Engineer: This site on the polymerase nucleotidyl transferase domain-containing protein from Bacteroidota mixes greasy side chains with charged and polar ones. How does a nanobody cover the first kind without stranding the second?

The target is: MLDREQILNYLSANKAYFTSKYYVDKIGITGSFSRGDYTKNSDIDIVVFFNKEAKNNRIFRLYINLQEELEKHFHRNIDIIVNGKVLPAFQDKVLKETQYV

The starting nanobody is: EVQLQESGGGLVQAGGSLRLSCAASGRTSNIAFMGWFRQAPGKEREFVAEIQLEADITYYADSVKGRFTISRDNAKNTVYLQMNSLKPEDTAVYYCAALRLDYKLSRYWGQGTQVTVSS

The predicted pose of the binder on its target:
């Protein structure tokens, strides 16, 4: 069963690649995989900060392409949570649970 | 949920034009972005065009800039892709995509519409 350590190791090992291809500044996991209460069917919740070169009008393609790549790799639903595109009511909880690589 | 329905695909000669439509239905409030991707046989899906719905800001892949125009219906959650000066290399399945902002962005795909450009 996919576990937290496998996800974190993959993200850490490929961080330079994500920076280069997707303009990622920070990337981490949140939600059930971060808390440890995931199941075999849990979505993987990924938090992403895009750097300034990923201007606001590029988020659509970067979000979609990154999500597709991670879904292909993990064979699991991937939720991408983009910093600054999270309604304030939930932002604190999501970011406090986030484990960055 | 959001459902996306593409239409307008077909067969056209090189140099011709087609107009694709993508109608969003269901929970369409707070759709922030809509746009188009395409996938040719044996190739990766690639970005074509996007529109930010609040401000109507548009962005295009370099390969289609100047030939394709994305627009939207003022009254509905429908976007259009006007494709002019079509080339055989534009042949692909065209997919509509949307990002809806609920508490976070959520992605939705249409089922695709075939565009075939003959030489």
């Amino acid at each position: 069963m996919l576990d937290r350590e496998q996800i974190l190791n993959y993200l850490s090992a490929n961080k330079a690649y994500f920076t280069s291809k997707y303009y990622v500044d920070k990337i981490g996991i949140t939600g059930s995989f971060s808390r440890g209460d995931y199941t075999k069917n849990s979505d993987i919740d990924i938090v992403v900060f895009f750097n300034k070169e990923a201007k606001n009008n590029r988020i659509f393609r970067l979000y979609i392409n990154l999500q597709e790549e991670l879904e292909k790799h993990f064979h699991r639903n991937i939720d991408i949570i983009v910093n600054g595109k999270v309604l304030p009511a939930f932002q604190d909880k999501v970011l406090k649970e986030t484990q960055y690589v | 949920e959001v459902q996306l329905q593409e239409s307008g695909g077909g067969l056209v000669q090189a140099g011709g034009s087609l107009r694709l439509s993508c109608a969003a239905s269901g929970r369409t409030s707070n759709i922030a972005f809509m746009g188009w991707f395409r996938q040719a046989p044996g190739k990766e899906r690639e970005f074509v065009a996007e529109i930010q719905l609040e401000a109507d800001i548009t962005y295009y892949a370099d390969s289609v800039k100047g030939r394709f125009t994305i627009s939207r219906d003022n009254a509905k959650n429908t976007v259009y892709l006007q494709m002019n000066s079509l080339k055989p290399e534009d042949t692909a399945v065209y997919y509509c995509a949307a990002l809806r902002l609920d508490y976070k962005l959520s992605r939705y795909w249409g089922q695709g519409t075939q565009v075939t450009v003959s030489s």

Analyst: We can compare swaps in the binder, numbering each chain sequentially rather than by an antibody scheme. All structures are modelled, and each effect comes from comparing predicted interfaces, not from measurement.

Engineer: Take L101P. This CDR3 leucine rests against target L87.

Analyst: Predicted binding is reduced, and the binder has no reliable placement. Proline may constrain the loop while removing leucine's reach. The starting design remains the current lead.

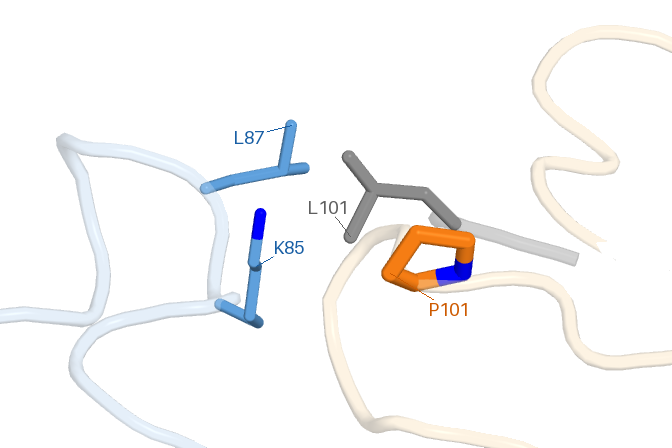
L101P near target K85 and L87, with the old side chain gray, the new one orange and target residues blue. In every panel, a dashed line is a polar contact in that particular model; only those that persist from model to model count as bonds in the text.

Engineer: What about G35R+R107L? G35 in CDR1 grazes target F60. R107 in CDR3 lies against target I64 and Q67, hydrogen-bonds to Q67 and forms a salt bridge with E71.

Analyst: The pair is computed to be strongly unfavorable, with no dependable pose. Arginine could crowd F60, and leucine cannot make R107's polar bonds, but their effects are inseparable here.

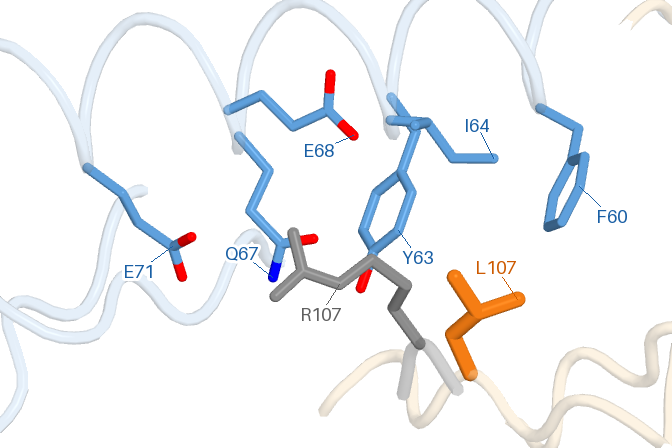
R107L with target I64, Q67, E68 and E71.

Engineer: And Y103G? This CDR3 tyrosine contacts target F90, and its backbone hydrogen-bonds to that of target L87.

Analyst: Predicted binding is sharply reduced, and the arrangement becomes uncertain. Glycine could still make the backbone bond, so the lost ring or added flexibility is the likelier cause.

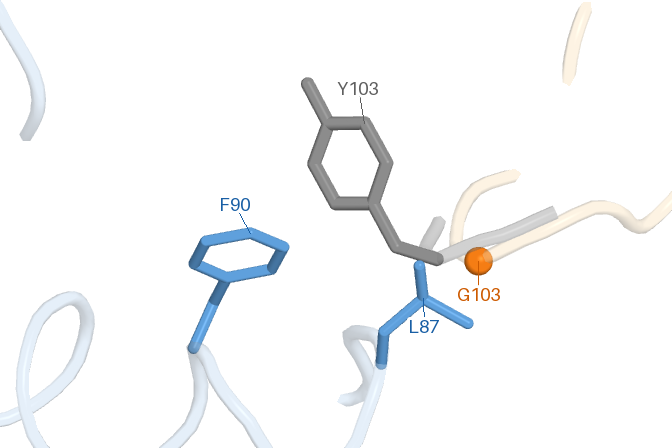
Y103G beside target L87 and F90.

Engineer: Next is K104L, in CDR3. The lysine lies along target D79 and I81, forming a salt bridge with D79.

Analyst: It is computed to be very unfavorable, leaving no trustworthy pose. Leucine might suit I81, but it offers the aspartate no charge partner.

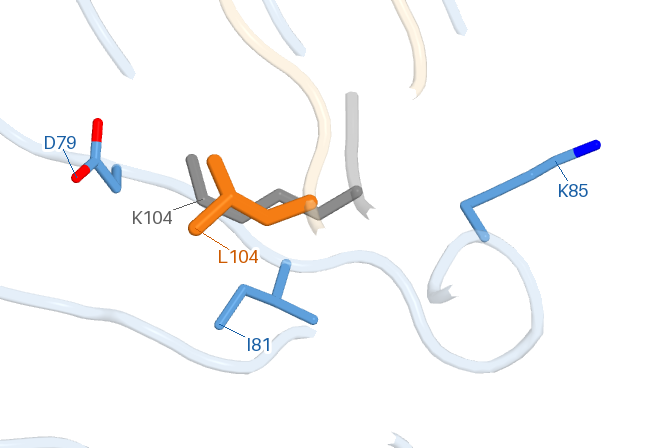
K104L with target D79, I81 and K85.

Engineer: How does G35P fare, given that glycine's faint contact with target F60?

Analyst: Predicted binding is greatly reduced, with no clear docking. Proline may distort the strand here, and the position may have little room for any side chain.

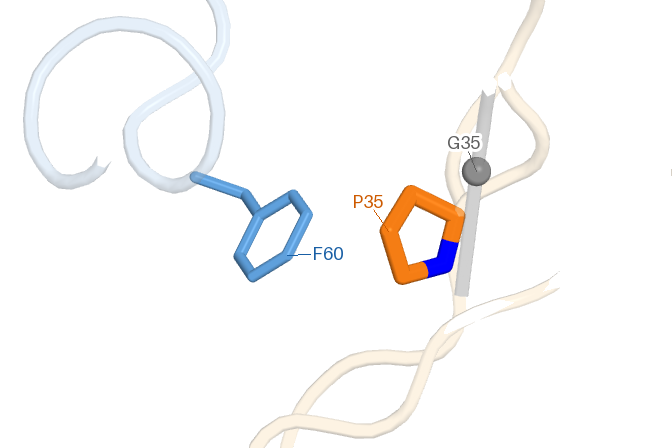
G35P near target F60.

Engineer: Now F33K. This CDR1 ring sits against target F60.

Analyst: That is computed to be highly unfavorable, and the complex is poorly defined. Lysine probably trades useful aromatic contact for a charge beside a hydrophobic surface.

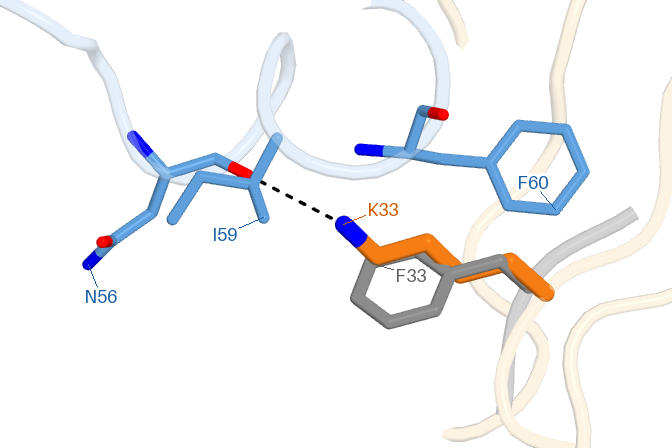
F33K with target N56, I59 and F60.

Engineer: Consider L99D+K104R. L99 in CDR3 touches target F60, Y63 and I64, while K104 meets target D79 and I81.

Analyst: Predicted binding is much reduced, with no credible pose. Burying aspartate in that hydrophobic patch looks costly, while arginine keeps the positive charge, but neither swap is isolated.

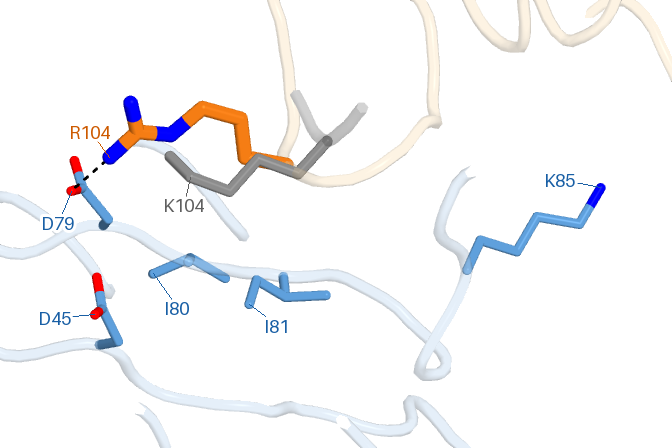
K104R with target D79, I81 and K85.

Engineer: What of Y59H+K104L? Y59 in CDR2 leans on target N57, and K104 pairs with target D79.

Analyst: Together they are computed to be strongly unfavorable, again without a reliable placement. K104L did that alone, so we learn little about histidine.

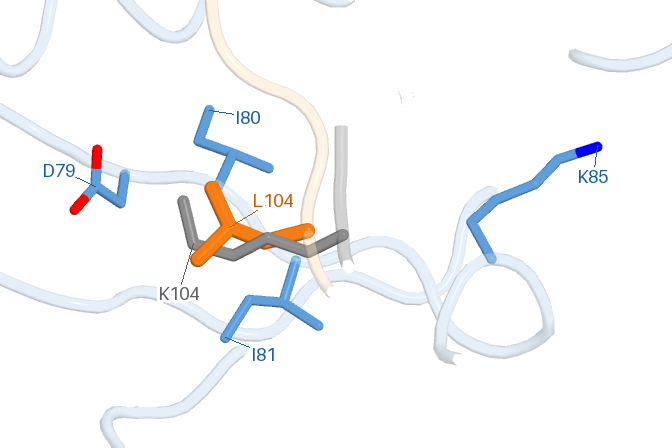
K104L beside target D79, I80 and I81.

Engineer: Then Y59S, replacing the same ring next to target N57?

Analyst: Predicted binding is greatly improved, and this becomes the current lead. Serine stays against target N57 and hydrogen-bonds to its backbone and to target R61. Binder F33 gains contact with target I59, while binder E50 reaches target R58 and bonds to the F60 backbone. A small hydroxyl side chain probably lets this polar edge approach more closely.

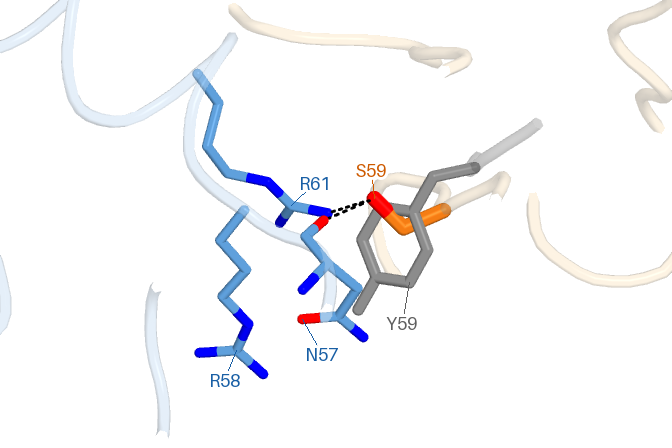
Y59S with target N57, R58 and R61.

Engineer: On that background comes L101F+Y103R. L101 now touches target K85, and Y103 still meets target L87 and F90.

Analyst: The combination is computed to be very unfavorable. Phenylalanine spans target K85, V86 and L87, and arginine keeps the backbone bond while touching L87 and F90. However, binder E50 loses its new contacts and binder L105 leaves target K85. The larger residues may shift the binder, though neither can be singled out.

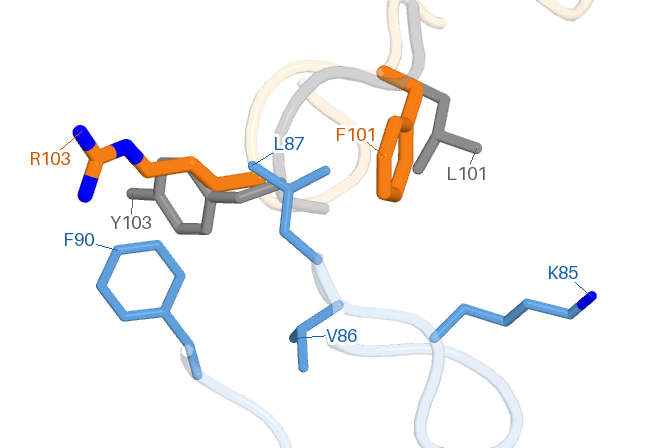
L101F+Y103R with target K85, V86, L87 and F90.

Engineer: And A98F+Y103F? A98 in CDR3 only brushes target F60, while Y103 lies by target L87 and F90.

Analyst: Predicted binding is heavily reduced, and the pose is uncertain. A ring at 98 may not fit, or the tyrosine hydroxyl may matter. This round cannot distinguish them.

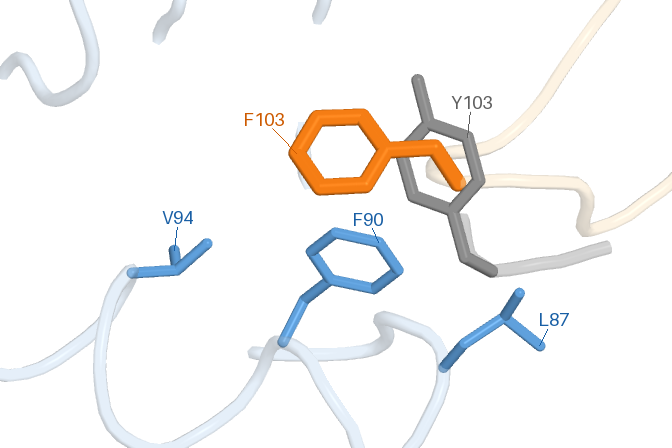
Y103F near target L87, F90 and V94.

Engineer: Next, F33Y+Q52T. F33 covers target I59 and F60, and Q52 in CDR2 has no consistent target partner.

Analyst: This is computed to be favorable, so both swaps enter the current lead. Tyrosine retains the ring contacts and adds a hydrogen bond to target K85. Threonine skims target N56, while binder E50 loses its contact with target R58 and its bond to the F60 backbone. The added hydroxyl at 33 is a plausible help, but its share is unknown.

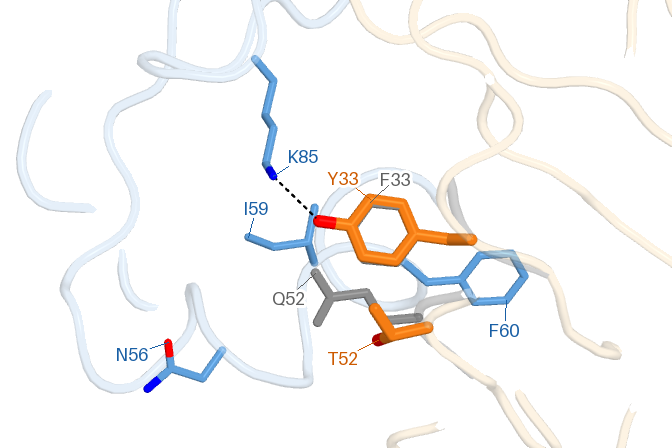
F33Y+Q52T with target N56, I59, F60 and K85.

Engineer: What does L105G do? This CDR3 leucine nestles against target Y63 and K85, and its backbone hydrogen-bonds to Y63.

Analyst: Predicted binding is reduced. Glycine keeps that bond and adds one to the backbone of target I80. Binder E50 regains its contacts and binder T58 bonds to target N57. But leucine's packing goes, along with binder Y33's bond to target K85, F47's contact with target F60 and L99's with target I64. The new bonds apparently cannot make up for this.

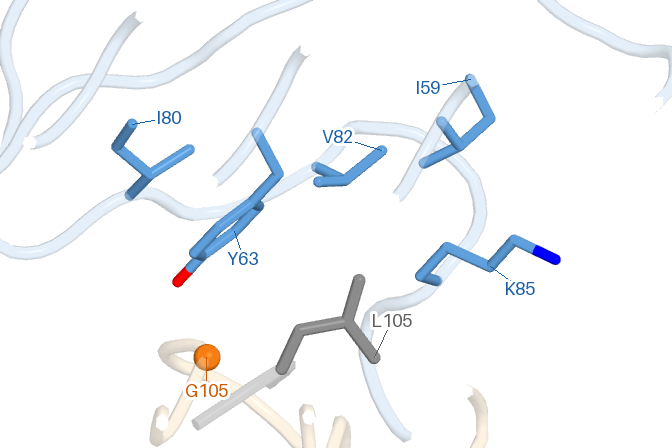
L105G with target Y63, I80, V82 and K85.

Engineer: How about I57S? This CDR2 isoleucine makes only glancing contact with target N57.

Analyst: It is computed to be favorable and joins the current lead. Serine hydrogen-bonds to target N57, binder Y33 reaches target N56, and binder E50 settles against target N57 and R58. Binder R107 gives up its packing against target Q67 and its E71 salt bridge. As at binder position 59, a small polar residue seems to suit this edge.

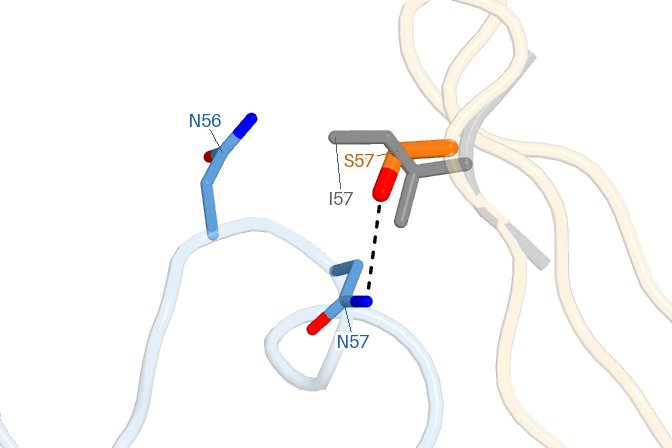
I57S beside target N56 and N57.

Engineer: Now E50Y+K104E. E50 in CDR2 touches target N57, R58 and F60, bonds to the F60 backbone and pairs with R61. K104 still pairs with target D79.

Analyst: Predicted binding is steeply reduced, with no convincing pose. Tyrosine cannot form the R61 salt bridge, and glutamate would face a like charge at D79. Either could be responsible.

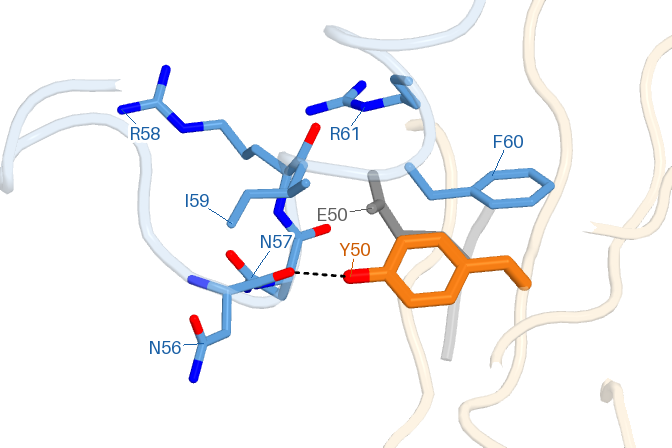
E50Y with target N57, R58, F60 and R61.

Engineer: And L99K, where leucine meets target F60, Y63 and I64?

Analyst: That is computed to be strongly unfavorable, and no dependable placement emerges. This hydrophobic patch probably accommodates charge poorly, which would also fit the earlier aspartate.

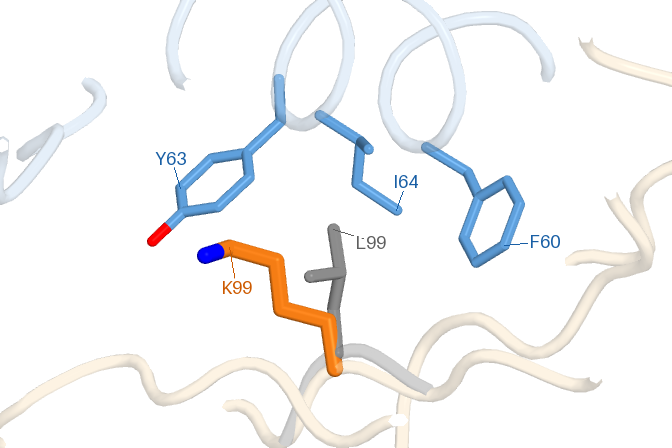
L99K, overlaid on the earlier design's pose, with target F60, Y63 and I64.

Engineer: What about L105G with S57 now present? The leucine still touches target Y63 and K85.

Analyst: Again, predicted binding is reduced. Glycine's backbone bonds to target Y63 and I80, binder D102 reaches target L87, and binder Y103 reaches target I81. Binder Y33 trades its N56 packing and K85 bond for a bond to the target's N56 backbone, and binder F47 leaves target F60. The repeat suggests that leucine's bulk supports the surrounding contacts.

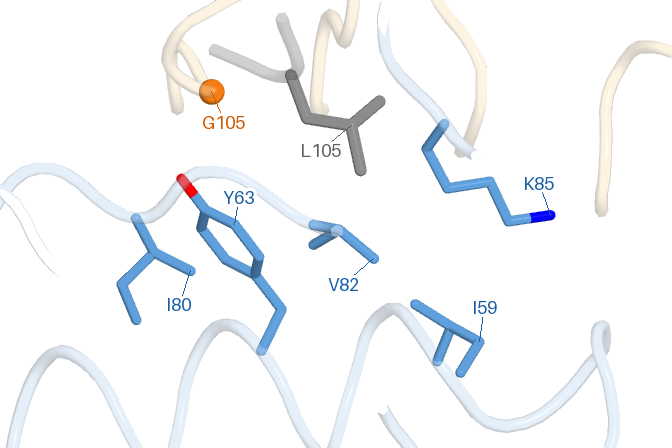
L105G near target I59, Y63, I80 and K85.

Engineer: Then L105I, at that same spot between target Y63 and K85?

Analyst: It is computed to be unfavorable. Isoleucine keeps the Y63 contacts but touches target V82 instead of K85. The backbone bond to target L87 passes from binder Y103 to D102, and binder K104 leaves target I81, although binder R107 regains target E71. Branching nearer the backbone seems to shift the loop, so shape probably matters as well as bulk.

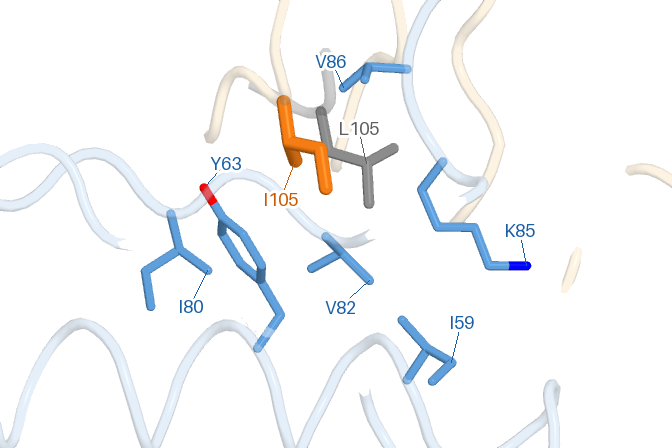
L105I with target Y63, V82, K85 and V86.

Engineer: And L99Y, replacing the leucine against target F60, Y63 and I64?

Analyst: Predicted binding is far reduced, and the docking is unresolved. Tyrosine may be too large or too polar for a space that leucine fills.

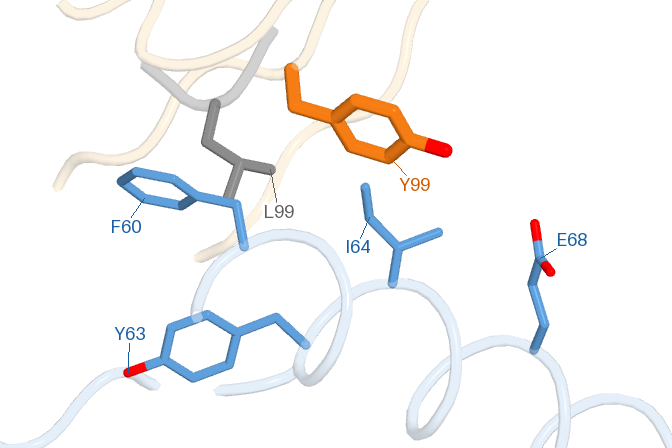
L99Y with target F60, Y63, I64 and E68.

Engineer: Which design comes out best overall?

Analyst: The one carrying F33Y+Q52T+I57S+Y59S. Its predicted binding is greatly improved over the start, and its interface is modelled with confidence.

Its sequence is: EVQLQESGGGLVQAGGSLRLSCAASGRTSNIAYMGWFRQAPGKEREFVAEITLEADSTSYADSVKGRFTISRDNAKNTVYLQMNSLKPEDTAVYYCAALRLDYKLSRYWGQGTQVTVSS

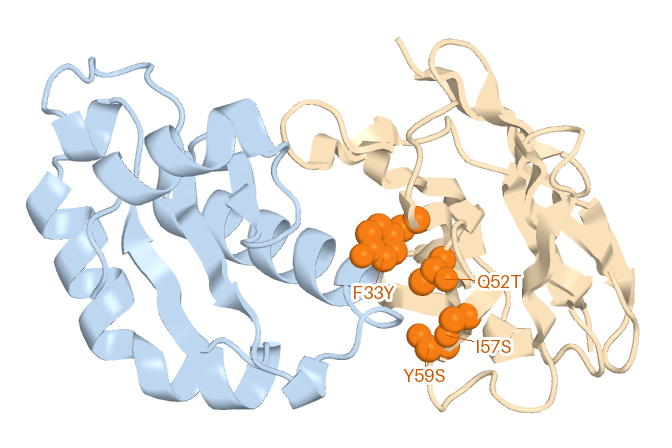
The whole final complex, with the target pale blue, the binder pale orange and side chains that differ from the start as orange spheres.

Engineer: So what does this target want from a binder?

Analyst: The predictions favor a hydrophobic center over target F60, Y63 and I64, supplied by binder Y33, F37, F47, A97, L99 and W109. They favor an aromatic ring at 33 and leucine at 99. Along the polar edge at target N57 and R61, they favor serines at binder 57 and 59, which gave the clearest gains from single swaps.

In CDR3, they favor keeping L101 near target K85, Y103 against target F90, leucine at 105 beside target Y63, and lysine at 104 opposite target D79. Other modelled salt bridges join binder E50 to target R61, E44 to target K72, and R45 and R107 to target E68, though no single swap tests them.

The predictions argue against charge at binder 33 or 99, tyrosine at 99, proline at 35 or 101, glycine at 103 or 105, isoleucine at 105, and removing the positive charge at 104. Extra contacts are not enough when the surrounding fit is lost.